The target is a cellulose synthase from Sphingomonadaceae, possibly a single domain of it: MNYQAFPSRTRSSDDSGLGGLALLAISSATEICEAVPELQARGFFAAIGRRMAALESLDGLSDAALLSIRINDFWRALDWGEARLELTDEGIVVQHTNLPRDIAPDPRGHWATMLAGVLEGAYDSWFRTLGSGPALTTTAEWKGDTLELRHGR

The starting binder is a 126-residue nanobody: QVQLVESGGGLVQAGGSLRLSCAASGRISRINTMGWYRQAPGKQRELVAAINILESIKYGDFVKGRFTISRGNAKNTVYLQMNSLSVEDTAVYYCAALSELPFPSGLSDEEKYDYWGQGTQVTVSS

In silico complex, binder last:
């Protein structure tokens, strides 16, 4: 439309995540995953997740029933999907759907790996705030397009 | 209907130890928190210890490291190991259970507990 108004080189960002932030995210995940062993990369991603979780205070919660609401408000503000939490005999299971997995081409899956580690760290941090004991751990695994997180022994 | 069955109470000399056990049975959807309350003659019922499925633990202030609560290997079972008992520990000890998962501060919230045992007497002689 503006081709006749003046020479314009302004490009709008694509809505598919090919902007500079998506490129930075993919490049960061790739560099980390290729520079160190997988266990170290996973720990680094979890540390990032803990920093993100710290942005959402769970202060004032008196009941775990409100936990799902508070963390989903956080994910909604980021456009990082939604979580369904289930209490089990062994701990907590989280089904996290609609994560921004397809923000740019990622043939080696490094962004998906980073997402899993970041969410591991975020949920683990929130569960520690709930008073979770030191023997319990959080692990994430992709089940198709859903990230499943298990907090327990 | 949930039933809580306590065992392990009785008479013990001061300085001694007892181990209380509680198991939940019946038609239960899920028990996420279990604990112990006690009521001494002439006193209000007070928290002794509580533990939830995330192993968050709360003790009453009077416990001072003498008691330890733990979850049993059997589902919906809790134990209270009581050491260094004194006559001030003489009370009826009640098992209590809650299907909710309260935050650590809520573990002592007596009104939230849905199920209560009949109690077991603990008597500490001097």
């Amino acid at each position: 439309m503006n081709y006749q108004a003046f020479p314009s080189r302004t490009r709008s960002s694509d809505d598919s995540g090919l902007g500079g932030l998506a490129l930075l995210a993919i490049s960061s995940a790739t560099e980390i995953c290729e520079a160190v062993p997988e266990l170290q990369a996973r720990g680094f991603f979890a540390a990032i997740g803990r920093r993100m979780a710290a942005l959402e205070s769970l202060d004032g919660l008196s009941d775990a029933a409100l936990l799902s609401i508070r963390i989903n408000d956080f994910w909604r503000a980021l456009d990082w999907g939604e979580a369904r939490l289930e209490l089990t005999d062994e701990g907590i299971v989280v089904q996290h759907t609609n994560l921004p997995r397809d923000i740019a081409p990622d043939p080696r899956g490094h962004w998906a790996t980073m997402l899993a580690g970041v969410l591991e760290g975020a949920y683990d941090s929130w569960f520690r705030t709930l008073g979770s004991g030191p023997a319990l751990t959080t692990t994430a695994e992709w089940k198709g397009d859903t990230l499943e997180l298990r907090h327990g022994r | 209907q949930v039933q809580l069955v306590e065992s392990g109470g009785g008479l013990v000399q001061a300085g001694g130890s007892l181990r209380l056990s509680c198991a939940a049975s019946g038609r239960i959807s899920r028990i996420n928190t279990m604990g112990w309350y006690r009521q001494a003659p002439g006193k209000q019922r007070e928290l002794v210890a509580a533990i939830n499925i995330l192993e968050s633990i709360k003790y009453g202030d009077f416990v001072k490291g003498r008691f330890t609560i733990s979850r049993g290997n059997a589902k919906n079972t809790v134990y209270l190991q009581m050491n260094s008992l004194s006559v001030e520990d003489t009370a009826v000890y009640y098992c209590a259970a809650l299907s909710e998962l309260p935050f650590p501060s809520g573990l002592s919230d007596e009104e939230k507990y849905d199920y209560w045992g009949q109690g077991t007497q603990v008597t500490v002689s001097s």

Numbering runs sequentially along each chain rather than by an antibody scheme, and residues belong to the binder unless marked as the target's. The binding outcomes given here rest on scoring the interfaces of predicted structures, so neither structures nor outcomes are measured.

The site combines hydrophobic target residues, including Leu87, Ile92, Leu130 and Leu136, with the target's charged Asp63, Asp89 and Arg153. The nanobody initially reaches it mainly through two loops. CDR2 lies against target Gly91, Ile92 and the stretch around Gly133, while CDR3 covers target Leu61 to Ala64 and nearby leucines. Each trial edits the working design, the best found so far, and is compared with it.

## Trial 1: positions 98, 100 and 112

Changing leucine 98 to proline, glutamate 100 to aspartate and lysine 112 to tyrosine, all in CDR3, greatly reduces predicted binding. Beforehand, Leu98 has no stable target contact, Glu100 sits near the like-charged target Asp63, and Lys112 grazes target Ser62 and Asp63. The variant cannot be placed reliably on the target, and these sparse contacts do not explain why.

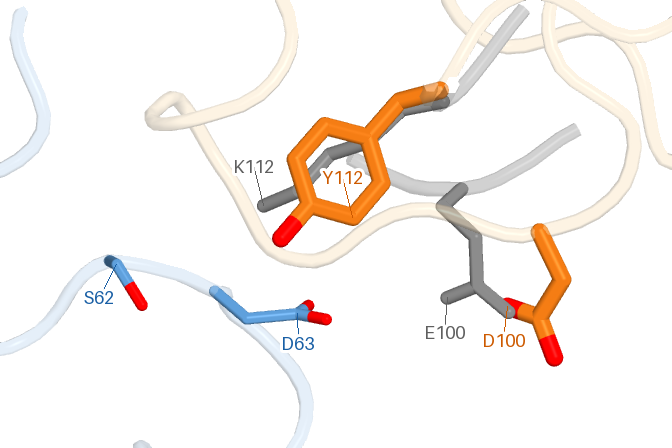
Glutamate 100 to aspartate and lysine 112 to tyrosine are overlaid on the earlier pose, with old side chains gray, new ones orange, and target Ser62 and Asp63 blue. These views use one predicted model apiece and draw its polar contacts as dashes; a bond that most other predictions lack is treated as absent in the text.

## Trial 2: positions 100, 102 and 112

Changing glutamate 100 to aspartate, proline 102 to isoleucine and lysine 112 to tyrosine improves predicted binding. The shorter Asp100 no longer sits close to target Asp63, which may ease repulsion. Ile102 rests against that aspartate, whereas proline only brushed target Ser62, and Tyr112 hydrogen-bonds to the serine. Elsewhere, Ser56 and Ser105 gain bonds to the target backbone, and Leu101 reaches target Ile92. No edit can be credited alone, and all three enter the working design.

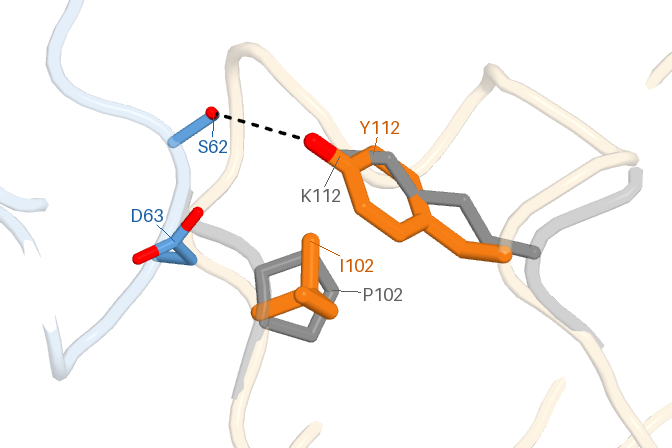
Proline 102 to isoleucine and lysine 112 to tyrosine appear beside target Ser62 and Asp63.

## Trial 3: position 30

The CDR1 edit arginine 30 to valine gives a poorer predicted binder. In the working design, Arg30 lies against target Thr88 and forms a salt bridge with target Asp89. Short, uncharged valine keeps neither contact, which probably contributes to the decline. Pro104 also loses its packing against target Leu130 and Gly131. Arginine stays.

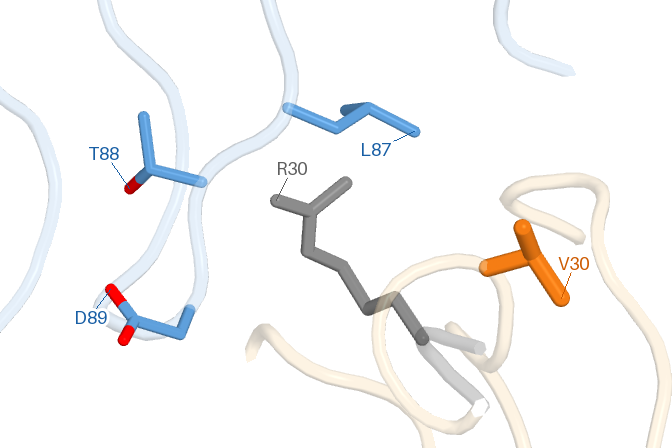
Arginine 30 to valine is shown with target Leu87, Thr88 and Asp89.

## Trial 4: positions 30, 101 and 112

With arginine 30 to valine, leucine 101 to phenylalanine and tyrosine 112 to alanine, predicted affinity decreases sharply. No dependable binding arrangement emerges. The edits remove the groups that bond to target Asp89 and Ser62, and put a bulky ring where Leu101 fits against target Leu87 and Ile92. Crowding may add to the lost bonds, but the effects cannot be separated.

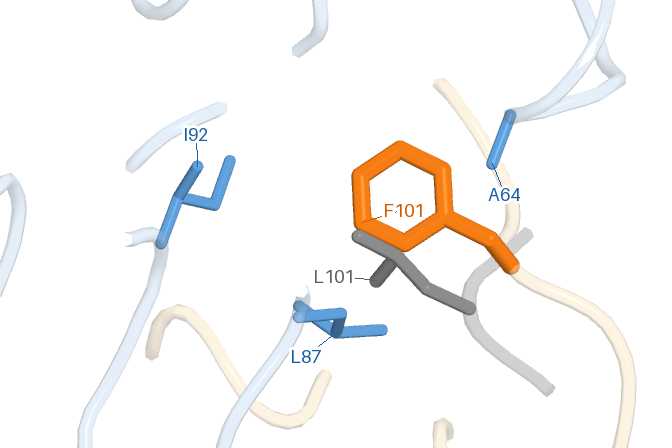
Leucine 101 to phenylalanine is shown with target Ala64, Leu87 and Ile92.

## Trial 5: position 103

Changing phenylalanine 103 to arginine in CDR3 makes a design far inferior by the score. Phe103 nestles against target Leu61 through Ala64, Leu67 and Leu130, and its backbone bonds to that of target Ser62. A charged side chain probably suits this leucine-rich patch poorly, although the variant's placement is too uncertain to confirm this.

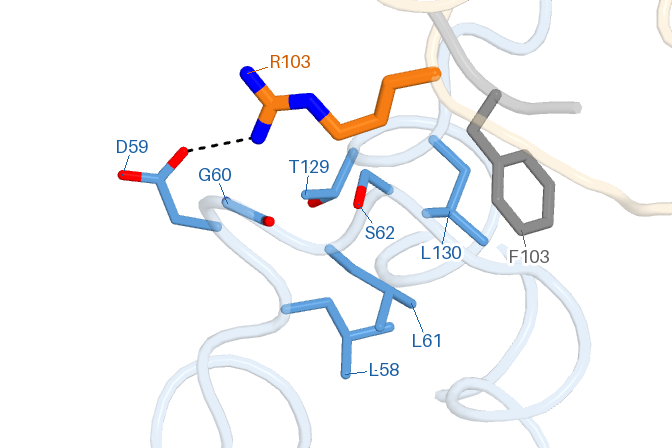
Phenylalanine 103 to arginine appears near target Leu58 through Ser62, Thr129 and Leu130.

## Trial 6: position 55

After the CDR2 edit glutamate 55 to isoleucine, the nanobody is predicted to bind much more weakly. Glu55 touches target Leu136 and pairs with target Arg153 in a salt bridge. Isoleucine offers hydrophobic surface but no negative charge, a likely reason that no convincing complex is found.

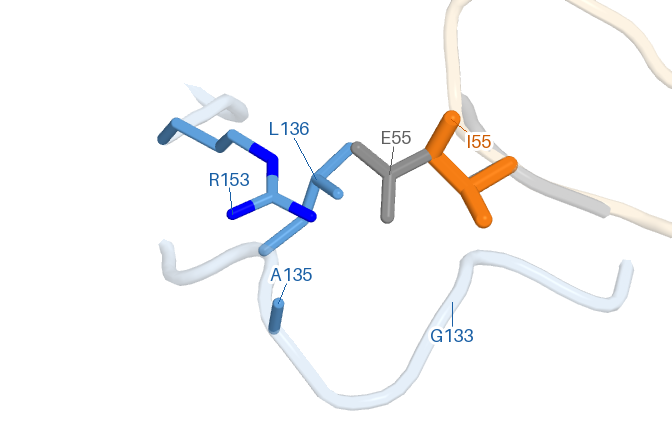
Glutamate 55 to isoleucine is overlaid on the earlier pose near target Leu136 and Arg153.

## Trial 7: position 53

Isoleucine 53 to arginine, also in CDR2, yields a much poorer predicted binder. Ile53 sits against target Gly91, whose lack of a side chain permits a close approach. Long, charged arginine may not fit there, and the variant has no well-defined position on the target. The working design remains that of trial 2.

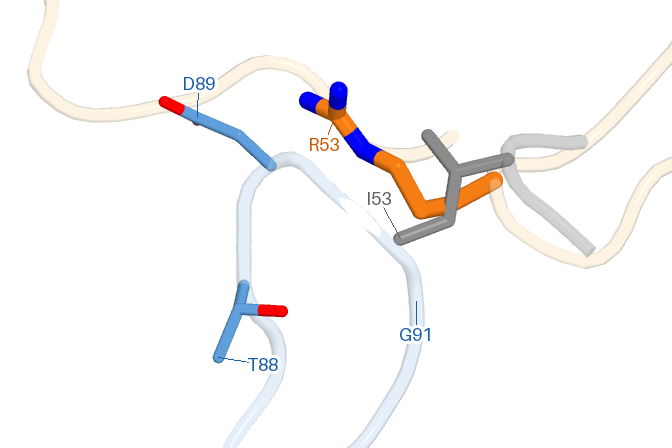
Isoleucine 53 to arginine is shown with target Thr88, Asp89 and Gly91.

## Trial 8: position 98

With leucine 98 to proline alone, predicted affinity increases greatly. Neither residue makes a lasting target contact, so the effect appears indirect: proline restricts the backbone and may favor a useful CDR3 shape. Asn32 now meets target Leu87, and Asp100 bonds to the backbone of target Ala65, despite approaching target Asp63. Meanwhile, Ser56 gives up packing against target Gly131 and a bond to target Ser132, and Pro104 leaves target Leu130.

This becomes the working design. It differs from the trial 1 variant only in having isoleucine rather than proline at 102, so that position matters greatly in this setting.

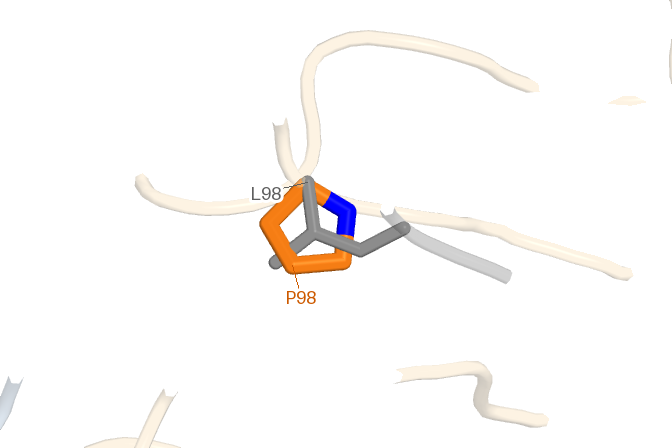
Leucine 98 to proline is shown with no target residue close enough to draw.

## Trial 9: position 103

Predicted binding is greatly reduced by changing phenylalanine 103 to leucine. Phe103 now contacts target Ser62 through Ala64, Leu67 and Leu130, while the leucine variant cannot be docked with confidence. Since both arginine and leucine fall short, the patch seems to need the size and flat shape of the ring as well as hydrophobicity.

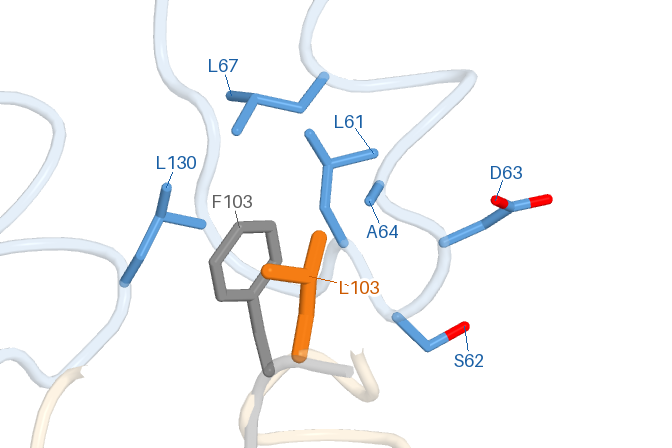
Phenylalanine 103 to leucine appears among target Leu61 through Ala64, Leu67 and Leu130.

## Trial 10: positions 56, 105 and 112

The combination of serine 56 to threonine, serine 105 to leucine and tyrosine 112 to histidine is far inferior by the score. Each original residue makes hydrogen bonds: Ser56 to the backbone of target Gly131, Ser105 to that of target Gly60 and Leu61, and Tyr112 to target Ser62 and Asp63. Altered bulk and reach could disrupt these bonds, but the modelled complex is unreliable and no single edit can be blamed.

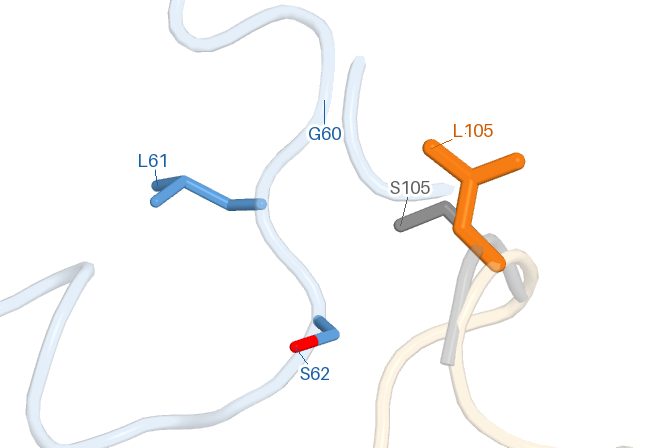
Serine 105 to leucine is shown with target Gly60, Leu61 and Ser62.

## Trial 11: positions 30, 55 and 100

Arginine 30 to valine, glutamate 55 to glycine and aspartate 100 to glutamate together give a far poorer predicted binder. The salt bridges to target Asp89 and Arg153 both become impossible, and the acid that bonds to target Ala65 grows longer. The variant's orientation is uncertain, but trials 3 and 6 make the lost bridges a plausible cause.

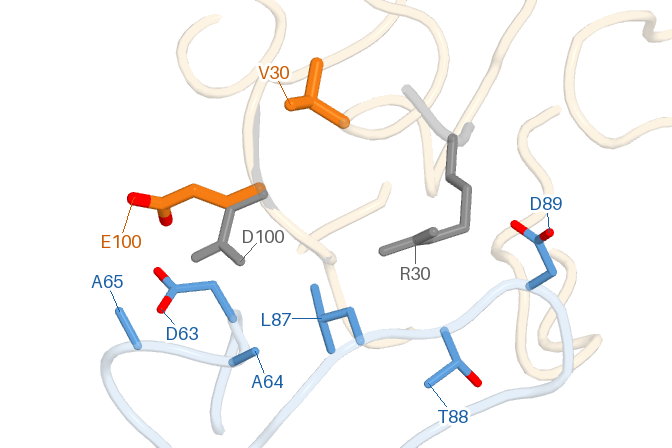
Aspartate 100 to glutamate and arginine 30 to valine are overlaid on the earlier pose near target Asp63 through Ala65 and Leu87 through Asp89.

## Trial 12: positions 30, 102 and 103

On changing arginine 30 to asparagine, isoleucine 102 to proline and phenylalanine 103 to leucine, predicted affinity decreases steeply. The charge facing target Asp89 and the ring against target Leu67 and Leu130 both disappear, and no trustworthy arrangement remains. Pro102 and Leu103 each accompany a large decline in earlier trials, so this says little about asparagine itself.

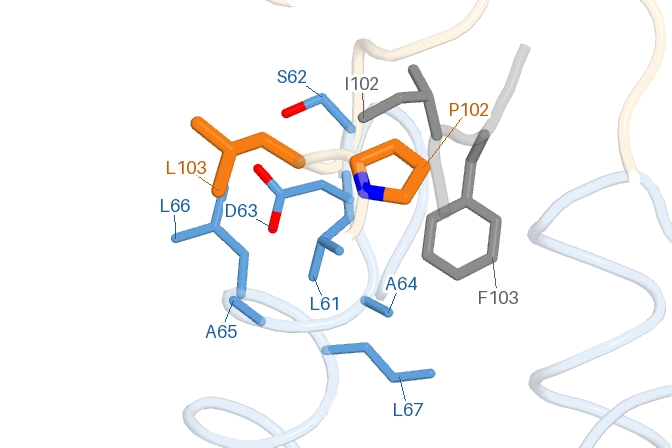
Phenylalanine 103 to leucine and isoleucine 102 to proline are overlaid on the earlier pose beside target Leu61 through Leu67.

## Trial 13: position 104

Proline 104 to valine in CDR3 leaves predicted binding essentially unchanged. Valine keeps the contact with target Gly131 and adds packing and a backbone hydrogen bond with target Leu130; unlike proline, it has an amide hydrogen to donate. Ser56 also gains packing. However, Asn32 leaves target Leu87, and Asp100 and Leu101 lose their bonds to the target backbone. Gains and losses appear to cancel, and Pro104 stays.

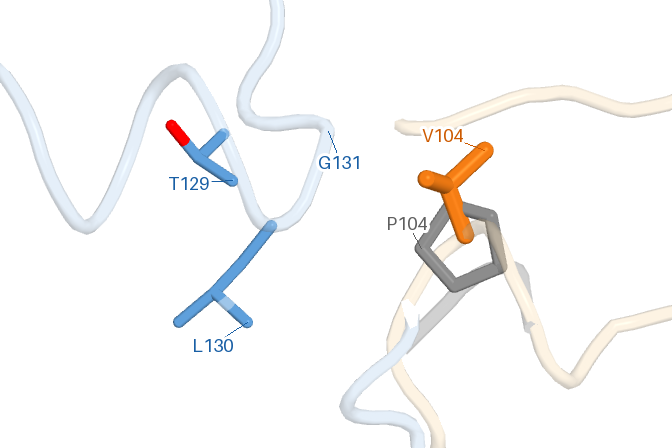
Proline 104 to valine is shown with target Thr129, Leu130 and Gly131.

## Trial 14: position 100

With aspartate 100 to asparagine, the design is predicted to bind far more weakly. The edit removes a like-charge pairing with target Asp63, but Asn100 only skims the surface and lacks the bond to the backbone of target Ala65. Tyr112 also loses its bond and packing with target Asp63. These interactions apparently outweigh any relief from repulsion.

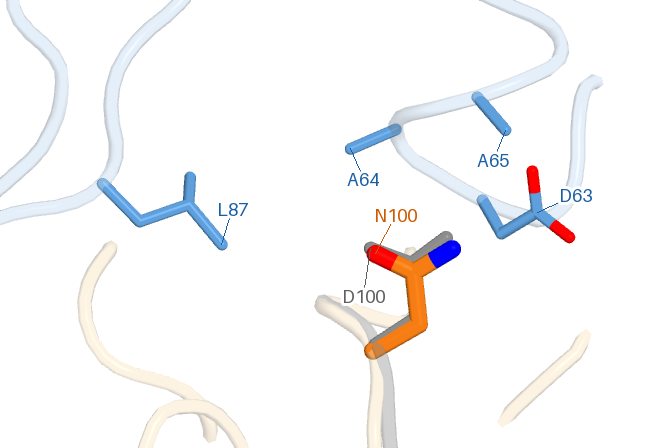
Aspartate 100 to asparagine appears beside target Asp63, Ala64, Ala65 and Leu87.

## Trial 15: position 102

Changing isoleucine 102 to asparagine strongly reduces predicted binding. Ile102 only brushes target Ser62 and Asp63, so direct contacts do not explain why the variant lacks a reliable fit. As proline also does poorly here, the branched, hydrophobic isoleucine may help shape CDR3.

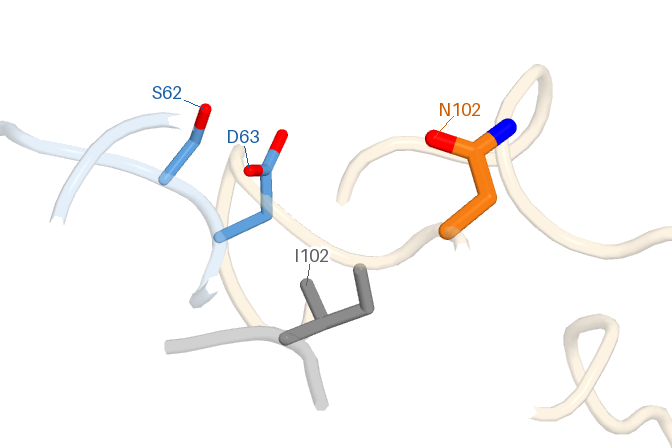
Isoleucine 102 to asparagine is overlaid on the earlier pose near target Ser62 and Asp63.

## Trial 16: positions 54, 103 and 104

A variant with leucine 54 to glutamine, phenylalanine 103 to lysine and proline 104 to aspartate is far inferior by the score. Leu54 normally lies against target Ile92, Ser132 and Leu136, Phe103 against the leucine-rich patch, and Pro104 against target Gly131. Polar replacements probably undermine packing in both loops, though no clear placement is available to distinguish their effects.

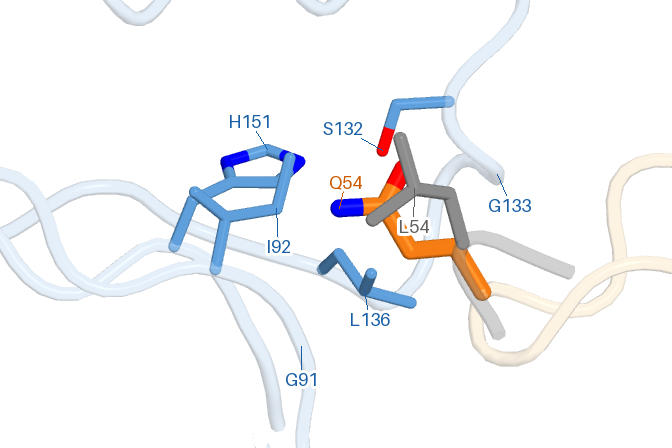
Leucine 54 to glutamine is overlaid on the earlier pose among target Ile92, Ser132, Gly133 and Leu136.

## Trial 17: positions 54, 55 and 101

Leucine 54 to isoleucine, glutamate 55 to aspartate and leucine 101 to glutamine produce a much poorer predicted binder. The complex is again ill defined. Different branching at 54 may disturb packing against target Ile92 and Leu136, the shorter acid may miss target Arg153, and glutamine brings polarity where Leu101 meets target Ala64, Leu87 and Ile92. Any of these could contribute.

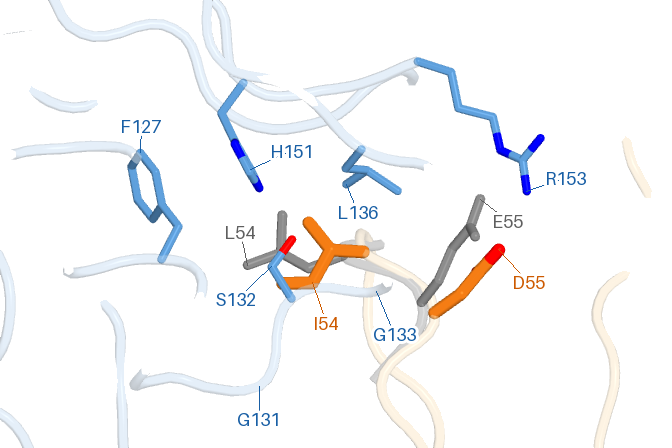
Leucine 54 to isoleucine and glutamate 55 to aspartate are overlaid on the earlier pose near target Ser132, Gly133, Leu136 and Arg153.

## The design and its target

The best design overall comes from trial 8 and carries leucine 98 to proline, glutamate 100 to aspartate, proline 102 to isoleucine and lysine 112 to tyrosine. It is a far better predicted binder than the starting nanobody, with moderate confidence in its modelled interface.

Its sequence is: QVQLVESGGGLVQAGGSLRLSCAASGRISRINTMGWYRQAPGKQRELVAAINILESIKYGDFVKGRFTISRGNAKNTVYLQMNSLSVEDTAVYYCAAPSDLIFPSGLSDEEYYDYWGQGTQVTVSS

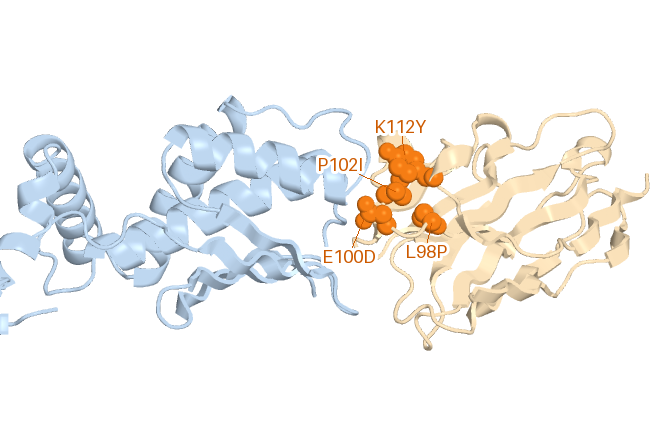
The whole final complex shows the target in pale blue, the binder in pale orange, and side chains that differ from the start as orange spheres.

The predictions favor hydrophobic packing supported by complementary charges. Single edits argue for an aromatic Phe103 against target Leu67 and Leu130, a nonpolar Ile53 against target Gly91, an acidic Glu55 facing target Arg153, and a basic Arg30 facing target Asp89. The packing of Leu54 and Leu101 and the hydrogen bonds of Ser56, Ser105 and Tyr112 also appear useful, although these positions are edited only in combination.

Within CDR3, the predictions favor Pro98 together with Ile102, probably for loop shape, and Asp100 bonded to the target backbone despite the nearby like charge. Position 104 accepts proline or valine. They disfavor removing either salt bridge, putting arginine at 53 or 103, shrinking Phe103 to leucine, and placing asparagine at 100 or 102.